Client: The target is DNA-directed RNA polymerase subunit Rpo4 from Thermoproteaceae.

Target sequence: MSVKKIRKSEEIPNAAALAILRELATTTQLSEDQRKTLDYLEKVTKRTREESERIMRQLVEKFGFTRITAIQLVNLSIDSTEELKTILSHLERREFSEGELKEILKILTGQ

Starting binder: MIEIKDPSKVKVIPVKLPDGSQASLNVWEDEETGEEEEVLAVFVSSEDAPEPEIDEVTEEERAAILEIINSPEMQAAFAANAEILRKRRGQ

The two are predicted to dock like this:
């Protein structure tokens, strides 16, 4: 009896997962579970892969967020300071000034 | 960019969050280097993720993924997601 180990893991945003499954769908027939996942990602993904990855890089670079924090901010389509405070209180466990929150939100909304 | 050459290597693994809501993990292999690798792509859903009804996930795969999702960082991410989703649904 063997334990299969995952050799490599990478957290990715929903938009990257969507792009991967879209590419697979053009060259192969997706399984039922793959199609369910694709359908889900089509409904919830609001950004392109390029936008998501750019925003994530800016957030990590400017605020030192973990990759998971940056992904959650992008995936959940946060666009209000109230929701931003909520998610950051779970993930970074420090308080952010109103100026910091506005700056983060500006990055998330592309301004 | 990750290219997937064998779609049978992409699996959807449901993850039940502590508050009863769900997230999804995707598993696939990265063959970019020409070696077989198992790569866990992790995303946390913003809404109810699909639940597989007929999905083959070995006990070994499930155990390895549970180890990753039980990390403090992933647990915090799940808690944050659950709270945001509850607020959006409950007004």
């Amino acid at each position: 009896m063997s334990v299969k180990k995952i050799r490599k893991s990478e957290e990715i945003p929903n938009a990257a997962a969507l792009a991967i499954l879209r590419e697979l769908a053009t060259t192969t027939q997706l399984s039922e579970d793959q199609r369910k996942t694709l359908d889900y990602l089509e409904k919830v993904t609001k950004r392109t892969r390029e936008e998501s990855e750019r925003i994530m890089r800016q957030l990590v670079e400017k605020f030192g967020f973990t990759r998971i924090t940056a992904i959650q901010l992008v995936n959940l389509s946060i666009d209000s300071t109230e929701e931003l405070k909520t998610i950051l209180s779970h993930l970074e466990r420090r308080e952010f000034s109103e100026g910091e929150l506005k700056e983060i939100l500006k990055i998330l909304t592309g301004q | 960019m990750i290219e997937i050459k064998d779609p049978s290597k992409v699996k959807v693994i449901p993850v039940k969050l502590p508050d009863g809501s769900q997230a999804s993990l995707n598993v696939w292999e990265d063959e970019e280097t020409g070696e077989e690798e198992e790569v866990l792509a992790v995303f946390v859903s913003s809404e109810d993720a699909p639940e597989p009804e007929i999905d083959e996930v070995t006990e070994e795969e499930r155990a390895a993924i549970l180890e990753i999702i039980n990390s403090p960082e992933m647990q915090a991410a799940f808690a944050a997601n659950a709270e945001i989703l509850r607020k959006r649904r409950g007004q």

Consultant: All structures and binding outcomes here are computed predictions, with nothing measured experimentally.

Client: The first trial changes binder Pro7 to Arg, Ser45 to Pro and Pro52 to Glu. Pro7 rests against target Leu24, while the others make only glancing contacts. What happens?

Consultant: Predicted binding is essentially unchanged, so the starting design remains the template. Arg7 loses its contact, Pro45 meets target Tyr40 and Leu76, and Glu52 pairs with target Lys36 but approaches negative Asp33. Gains and losses may cancel.

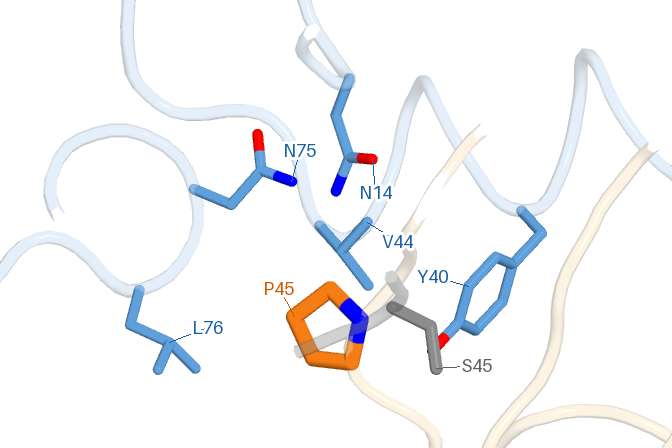
Binder Ser45 to Pro near target Tyr40 and Leu76, with the old side chain gray, the new orange and target residues blue. Throughout, dashed lines are the polar contacts of just the one model drawn; some don't hold up in repeat predictions, and the text doesn't count them.

Client: What about Glu53 to Pro, Ala64 to Met and Met74 to Ile? The originals sit by target Glu32, Ile6 and Ile68, respectively.

Consultant: Predicted affinity holds about level. Pro53 removes a like-charge pairing and meets target Asp33, and Met64 keeps Ile6. Ile74 only grazes Ile68, possibly offsetting any benefit.

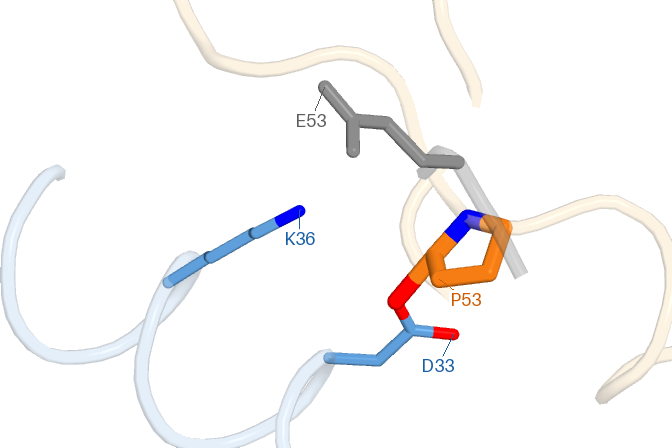
Binder Glu53 to Pro, with target Asp33 and Lys36.

Client: And Val39 to Arg with Glu53 to Leu? Val39 brushes target Lys8 and Glu10, and Glu53 neighbors Glu32.

Consultant: There is no clear predicted gain or loss. Leu53 contacts target Asp33 while Arg39 approaches positive Lys8, perhaps trading one repulsion for another.

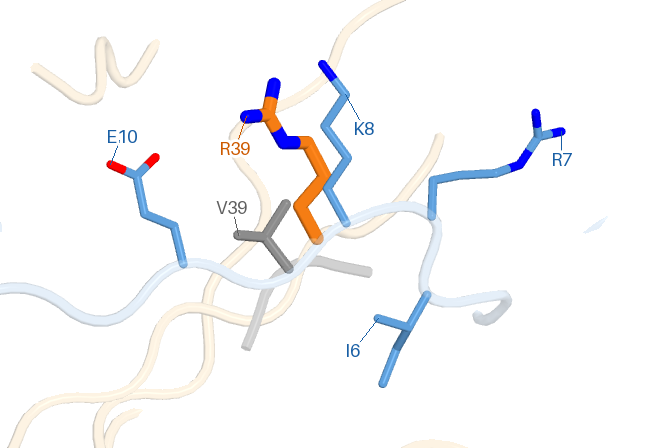
Binder Val39 to Arg, with target Lys8 and Glu10.

Client: Next come Val39 to Asp, Ala80 to Trp and Asn81 to Trp. Val39 is near target Lys8, Ala80 lies against His90, and Asn81 skims Gln72 and Leu76.

Consultant: Predicted binding is far weaker, and the binder cannot be placed reliably. Two tryptophans might crowd the face of its second helix, though Asp39 could also contribute.

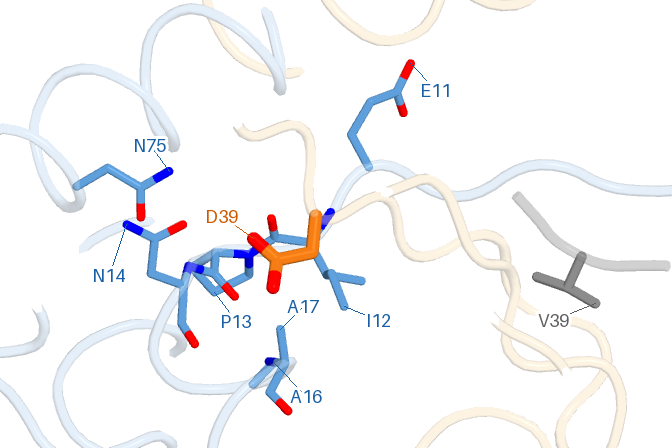
Binder Val39 to Asp, overlaid on the template's pose near target Ile12 and Asn14.

Client: How do Ala41 to Leu and Ser45 to Pro fare? Ala41 lightly contacts target Glu10 and Ile12, as Ser45 does Tyr40 and Leu76.

Consultant: Predicted affinity rises, and this becomes the template. Leu41 settles against target Ile12, while Pro45 has no consistent partner. Added hydrophobic contact plausibly helps in this pose, but neither mutation is tested alone.

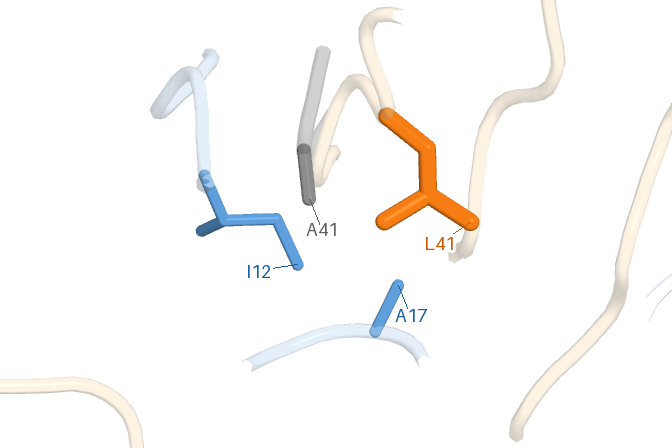
Binder Ala41 to Leu near target Ile12 and Ala17, with the old binder overlaid on the new pose.

Client: Now consider Leu41 to Met, Phe43 to Asp and Asn81 to Leu. Leu41 touches target Ile12, Phe43 lies against Thr37, Tyr40 and the target's own Leu41, and Asn81 hydrogen-bonds to target Gln72.

Consultant: The predicted loss is large, with no dependable arrangement of the complex. Putting a charge where an aromatic ring was packed is a likely cost, and leucine cannot make Asn81's side-chain hydrogen bond.

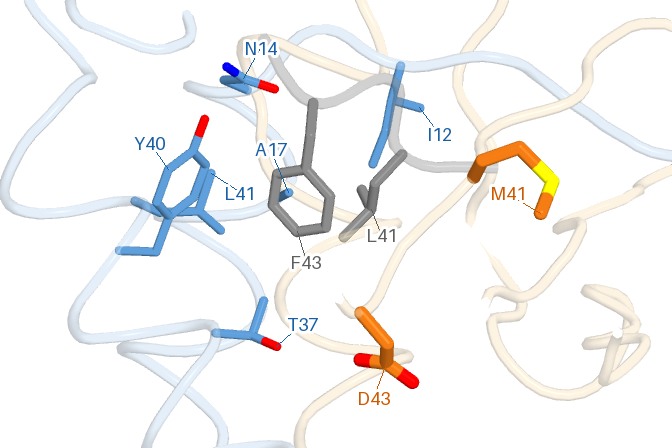
Binder Phe43 to Asp and Leu41 to Met, overlaid on the template's pose near target Ile12, Thr37 and Tyr40.

Client: What of Ala49 to Thr and Arg88 to Lys? Ala49 grazes target Tyr40. Arg88 hydrogen-bonds to target Leu76's backbone and forms a salt bridge with Glu83.

Consultant: This is expected to be a much weaker binder, and its placement is uncertain. Lysine keeps the charge but lacks arginine's branched head, so it may not bridge both partners. Thr49 cannot be excluded as a cause.

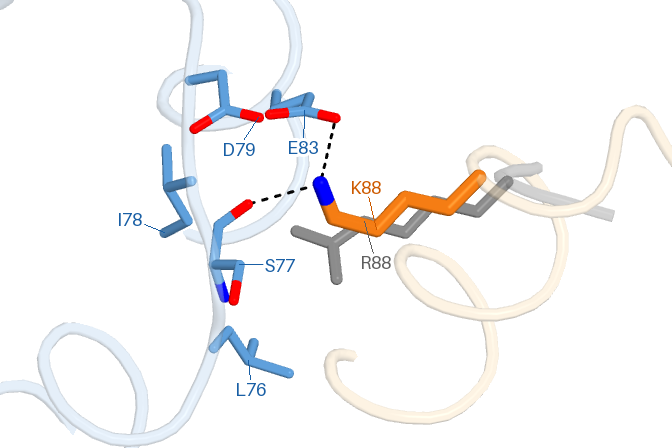
Binder Arg88 to Lys, with target Leu76 and Glu83.

Client: Another trial combines Ile2 to Asp, Val44 to Trp and Ile68 to Thr. Ile2 contacts target Glu10, Val44 brushes Asn14, Tyr40 and Asn75, and binder Ile68 skims target Ser9.

Consultant: Predicted binding is reduced. The binder shifts, and none of the new residues holds a contact. Losing two hydrophobic side chains or accommodating tryptophan could be responsible.

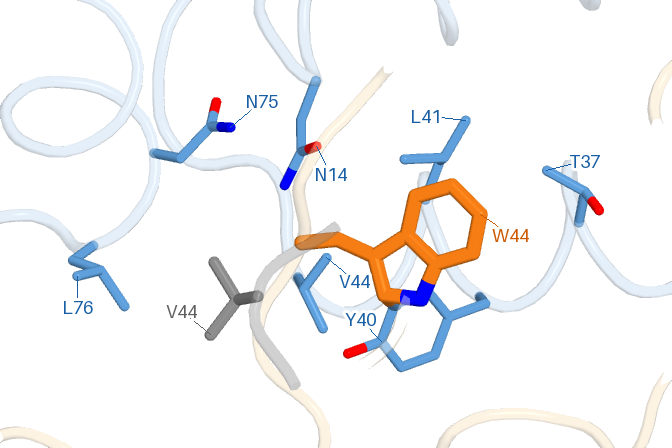
Binder Val44 to Trp, with target Asn14, Tyr40 and Asn75.

Client: What follows from Glu29 to Met, Val44 to Ala and Glu60 to Arg? Their light contacts include target Lys4, Tyr40 and Val3, respectively.

Consultant: Predicted affinity falls. Ala44 engages target Tyr40 and Leu76, but Met29 has no partner and binder Val12 loses target Leu21. Removing two acids near the target's lysine-rich N-terminus may hurt, especially with Arg60 grazing its Lys5.

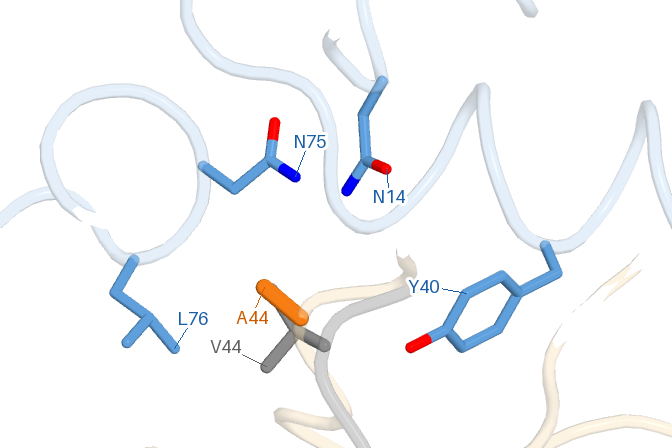
Binder Val44 to Ala, with target Tyr40 and Leu76.

Client: And Ile2 to Phe with Glu38 to Pro? The originals rest on target Glu10 and Ile6.

Consultant: Predicted binding is weaker. The binder adopts a different pose, with Pro38 against target Tyr40 and Phe2 unengaged. Proline lacks a backbone hydrogen-bond donor and may disrupt the binder's third strand.

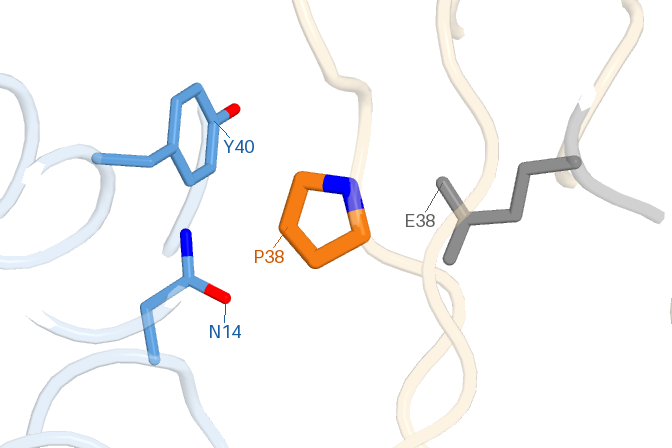
Binder Glu38 to Pro near target Asn14 and Tyr40, with the old binder overlaid on the new pose.

Client: How about Ser46 to Phe and Ala79 to His? These just reach target Tyr40 and His90.

Consultant: The result is a predicted loss. Phe46 still only skims Tyr40, His79 finds no lasting partner, and binder Glu53 loses a backbone hydrogen bond to target Asp33. Extra bulk at these edges apparently buys no packing.

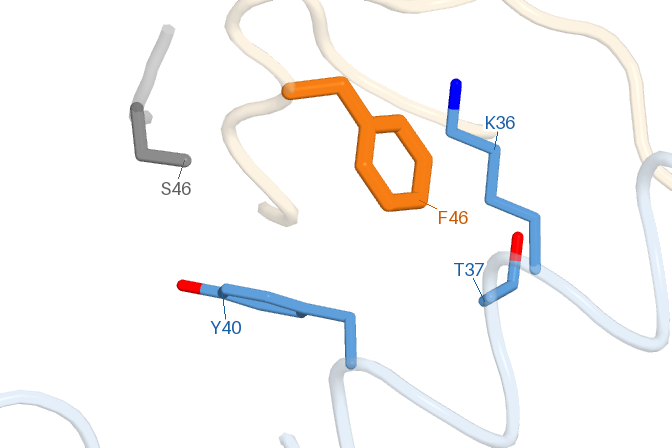
Binder Ser46 to Phe near target Lys36, Thr37 and Tyr40, with the old binder overlaid on the new pose.

Client: Next are Ile2 to Tyr, Val12 to Ser and Leu41 to Glu. Ile2 touches target Glu10, Val12 sits among Leu21, Gln34 and Thr37, and binder Leu41 meets target Ile12.

Consultant: Predicted affinity falls sharply, leaving no trustworthy pose. Serine and glutamate probably suit those hydrophobic contacts poorly, although the three effects cannot be separated.

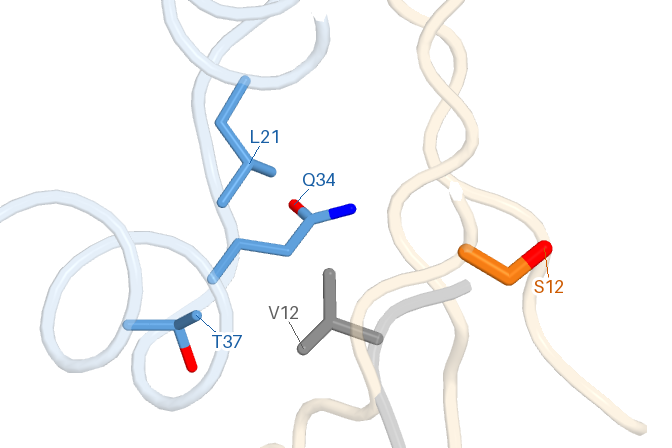
Binder Val12 to Ser, overlaid on the template's pose near target Leu21, Gln34 and Thr37.

Client: What do Asp48 to Lys and Ile84 to Thr do? Asp48 brushes target Tyr40, and Ile84 leans on Glu83 and Thr86.

Consultant: The variant is expected to be a weaker binder. Lys48 is unengaged, Thr84 contacts target Ile87 instead, and binder Val12 loses target Thr37. Smaller, more polar threonine may fill isoleucine's place less well.

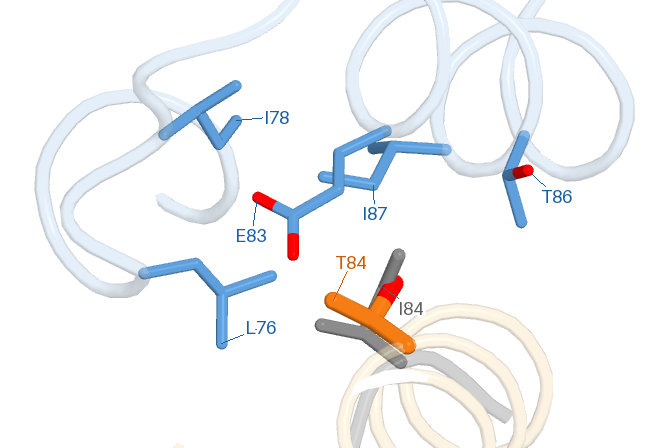
Binder Ile84 to Thr, with target Glu83, Thr86 and Ile87.

Client: And Val42 to Tyr with Phe43 to Ile? Val42 grazes target Ile12 and Asn14, while Phe43 covers target Thr37, Tyr40 and Leu41.

Consultant: Predicted binding is reduced. Tyr42 reaches target Ala17 and Thr37, but Ile43 only skims Asn14 and Gln72, and binder Val12 loses target Leu21 and Thr37. The new ring seemingly fails to compensate for the lost packing.

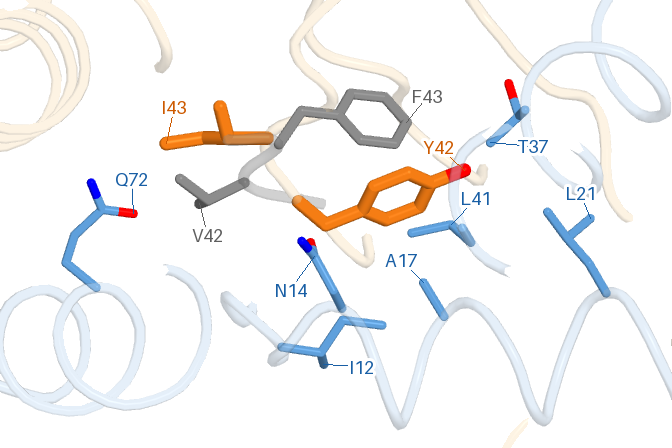
Binder Val42 to Tyr and Phe43 to Ile, with target Ala17, Thr37 and Leu41.

Client: Now take Ile4 to Leu, Leu17 to Val and Leu41 to Ala. Ile4 contacts target Ile20, Leu17 has no regular partner, and Leu41 touches target Ile12.

Consultant: Predicted binding is much stronger, making this the template. Leu4 keeps Ile20, while Val17 and Ala41 hold no contacts. The pose shifts, and binder Ile2 and Val12 gain backbone hydrogen bonds to target Glu10 and Gln34. The benefit may come from this reseating, in which a large residue at binder position 41 seems unnecessary. No single mutation can take the credit.

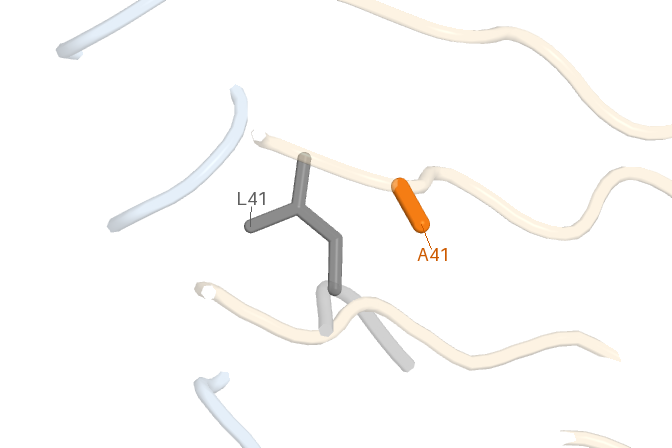
Binder Leu41 to Ala, with the old binder overlaid on the new pose and no target residue close enough to draw.

Client: What about Ser8 to Ile and Asn81 to Phe? Ser8 brushes target Leu24, Thr27 and Thr28. Asn81 hydrogen-bonds to target Gln72 and touches Leu76.

Consultant: Predicted affinity stays about the same, so the template stands. Ile8 rests on target Thr27, and Phe81 keeps Leu76 without the hydrogen bond. Added nonpolar contact may balance that loss.

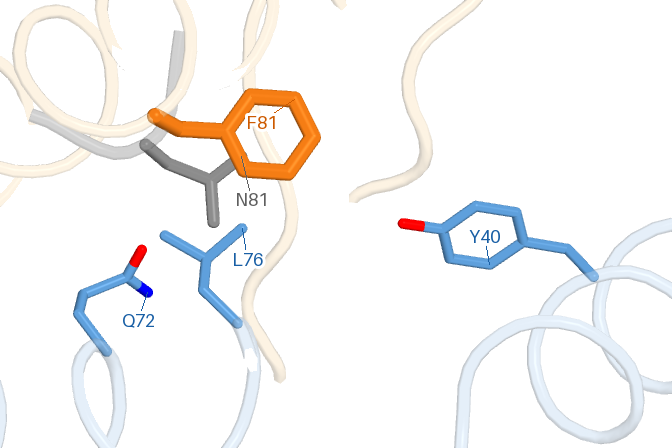
Binder Asn81 to Phe, with target Tyr40, Gln72 and Leu76.

Client: And Ser21 to Ala with Asn81 to Thr? The originals hydrogen-bond to target Tyr40 and Gln72.

Consultant: Predicted binding is effectively unchanged. Thr81 preserves the Gln72 bond, while Ala21 gives up Tyr40 and grazes target Asn14. Binder Gln22 gains contacts with target Glu11 and Ile71, possibly compensating.

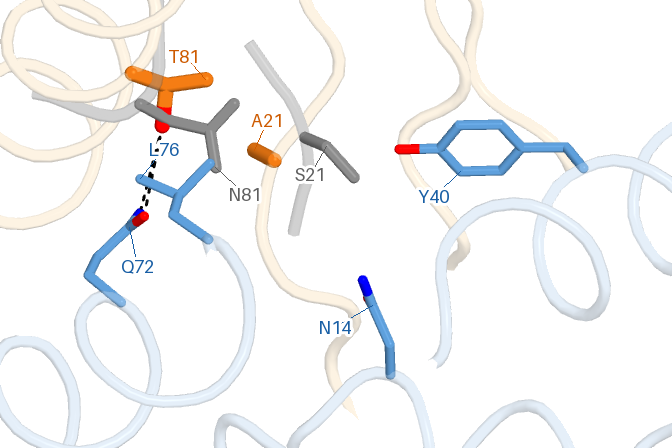
Binder Asn81 to Thr and Ser21 to Ala, with target Asn14, Tyr40 and Gln72.

Client: How do Glu31 to Val and Glu61 to Arg fare? Glu31 pairs backbones with target Val3 and touches Lys5, while Glu61 skims target Lys4.

Consultant: Neither a predicted gain nor a loss emerges. Val31 keeps the same contacts, probably because backbone pairing depends little on this side chain. Arg61 approaches positive Lys4 without an evident net cost.

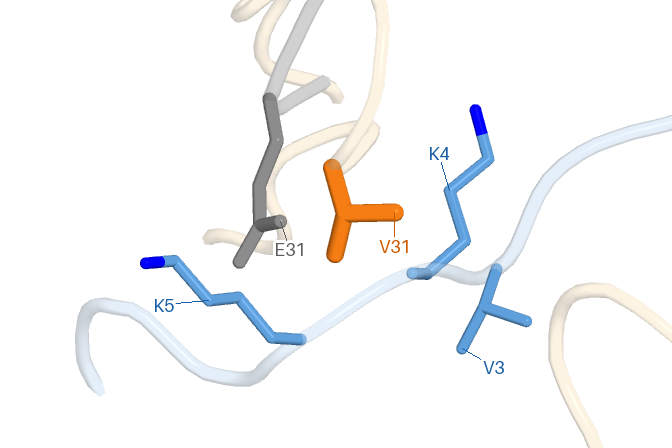
Binder Glu31 to Val, with target Val3, Lys4 and Lys5.

Client: What happens with Val27 to Tyr, Glu31 to Met and Leu40 to Ile? Val27 pairs backbones with target Arg7 and Lys8, as Glu31 does with Val3. Leu40 lies against target Ala17 and Ile20.

Consultant: Predicted affinity falls. The backbone pairings survive, but Ile40 trades target Ala17 for Ile12, and binder Ile2 loses target Lys8, Ser9 and Glu10. Tyrosine's bulk or isoleucine's different branching might displace the binder's N-terminus.

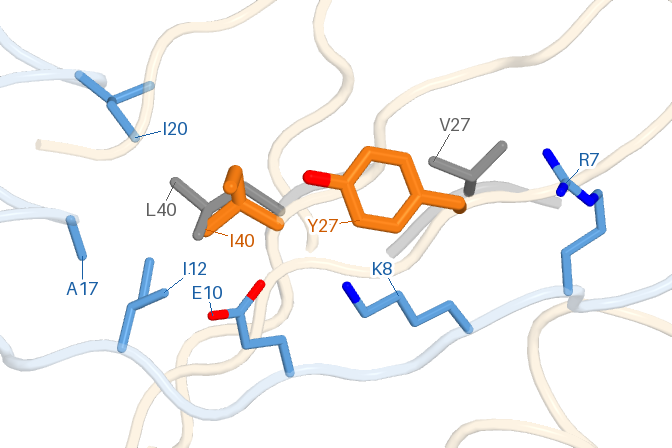
Binder Val27 to Tyr and Leu40 to Ile, with target Lys8, Ile12, Ala17 and Ile20.

Client: Which design is best overall?

Consultant: The one carrying Ile4 to Leu, Leu17 to Val and Ser45 to Pro, with position 41 back at alanine. Its predicted binding is far stronger than the starting design's, and its interface is modelled with confidence.

Final binder: MIELKDPSKVKVIPVKVPDGSQASLNVWEDEETGEEEEVLAVFVPSEDAPEPEIDEVTEEERAAILEIINSPEMQAAFAANAEILRKRRGQ

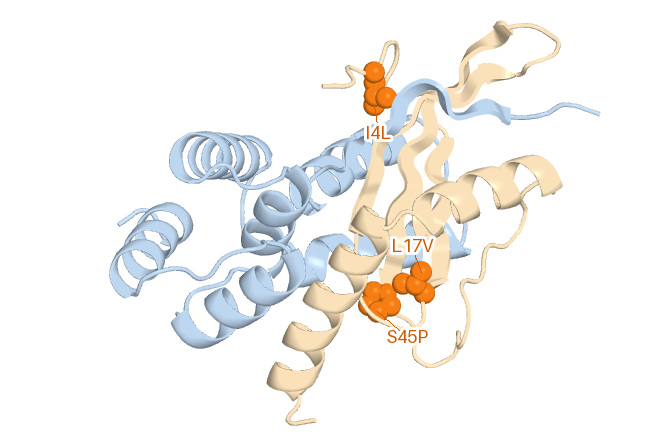
The final complex, with the target pale blue, the binder pale orange and side chains that differ from the start as orange spheres.

Client: So what does this target want from a binder?

Consultant: The predictions favor a strand that pairs backbones with the target from Val3 to Ile12. Binder Ala23, Leu25, Val27, Glu29 and Glu31 supply this along the second strand and adjoining loop, whereas the starting design pairs through its third strand. Nearby, acidic Glu36 and Glu37 complement target Arg7 and Lys4.

They also favor moderately sized hydrophobic side chains: binder Ile2 along target Lys8 to Glu10, Leu4, Leu25 and Leu40 around target Ile20, Val12 against target Leu21, and Val44 and Pro45 against target Tyr40. On the binder's second helix, they favor Ile84 against target Leu76 and Ile87, and Arg88 bridging target Glu83 and the Leu76 backbone. Binder positions 21, 31 and 81 tolerate some substitutions.

Predicted losses accompany polar replacements at hydrophobic contacts, lysine at binder position 88, proline at 38, paired tryptophans at 80 and 81, and several bulky additions at glancing contacts. Because every trial combines mutations, these preferences remain inferences.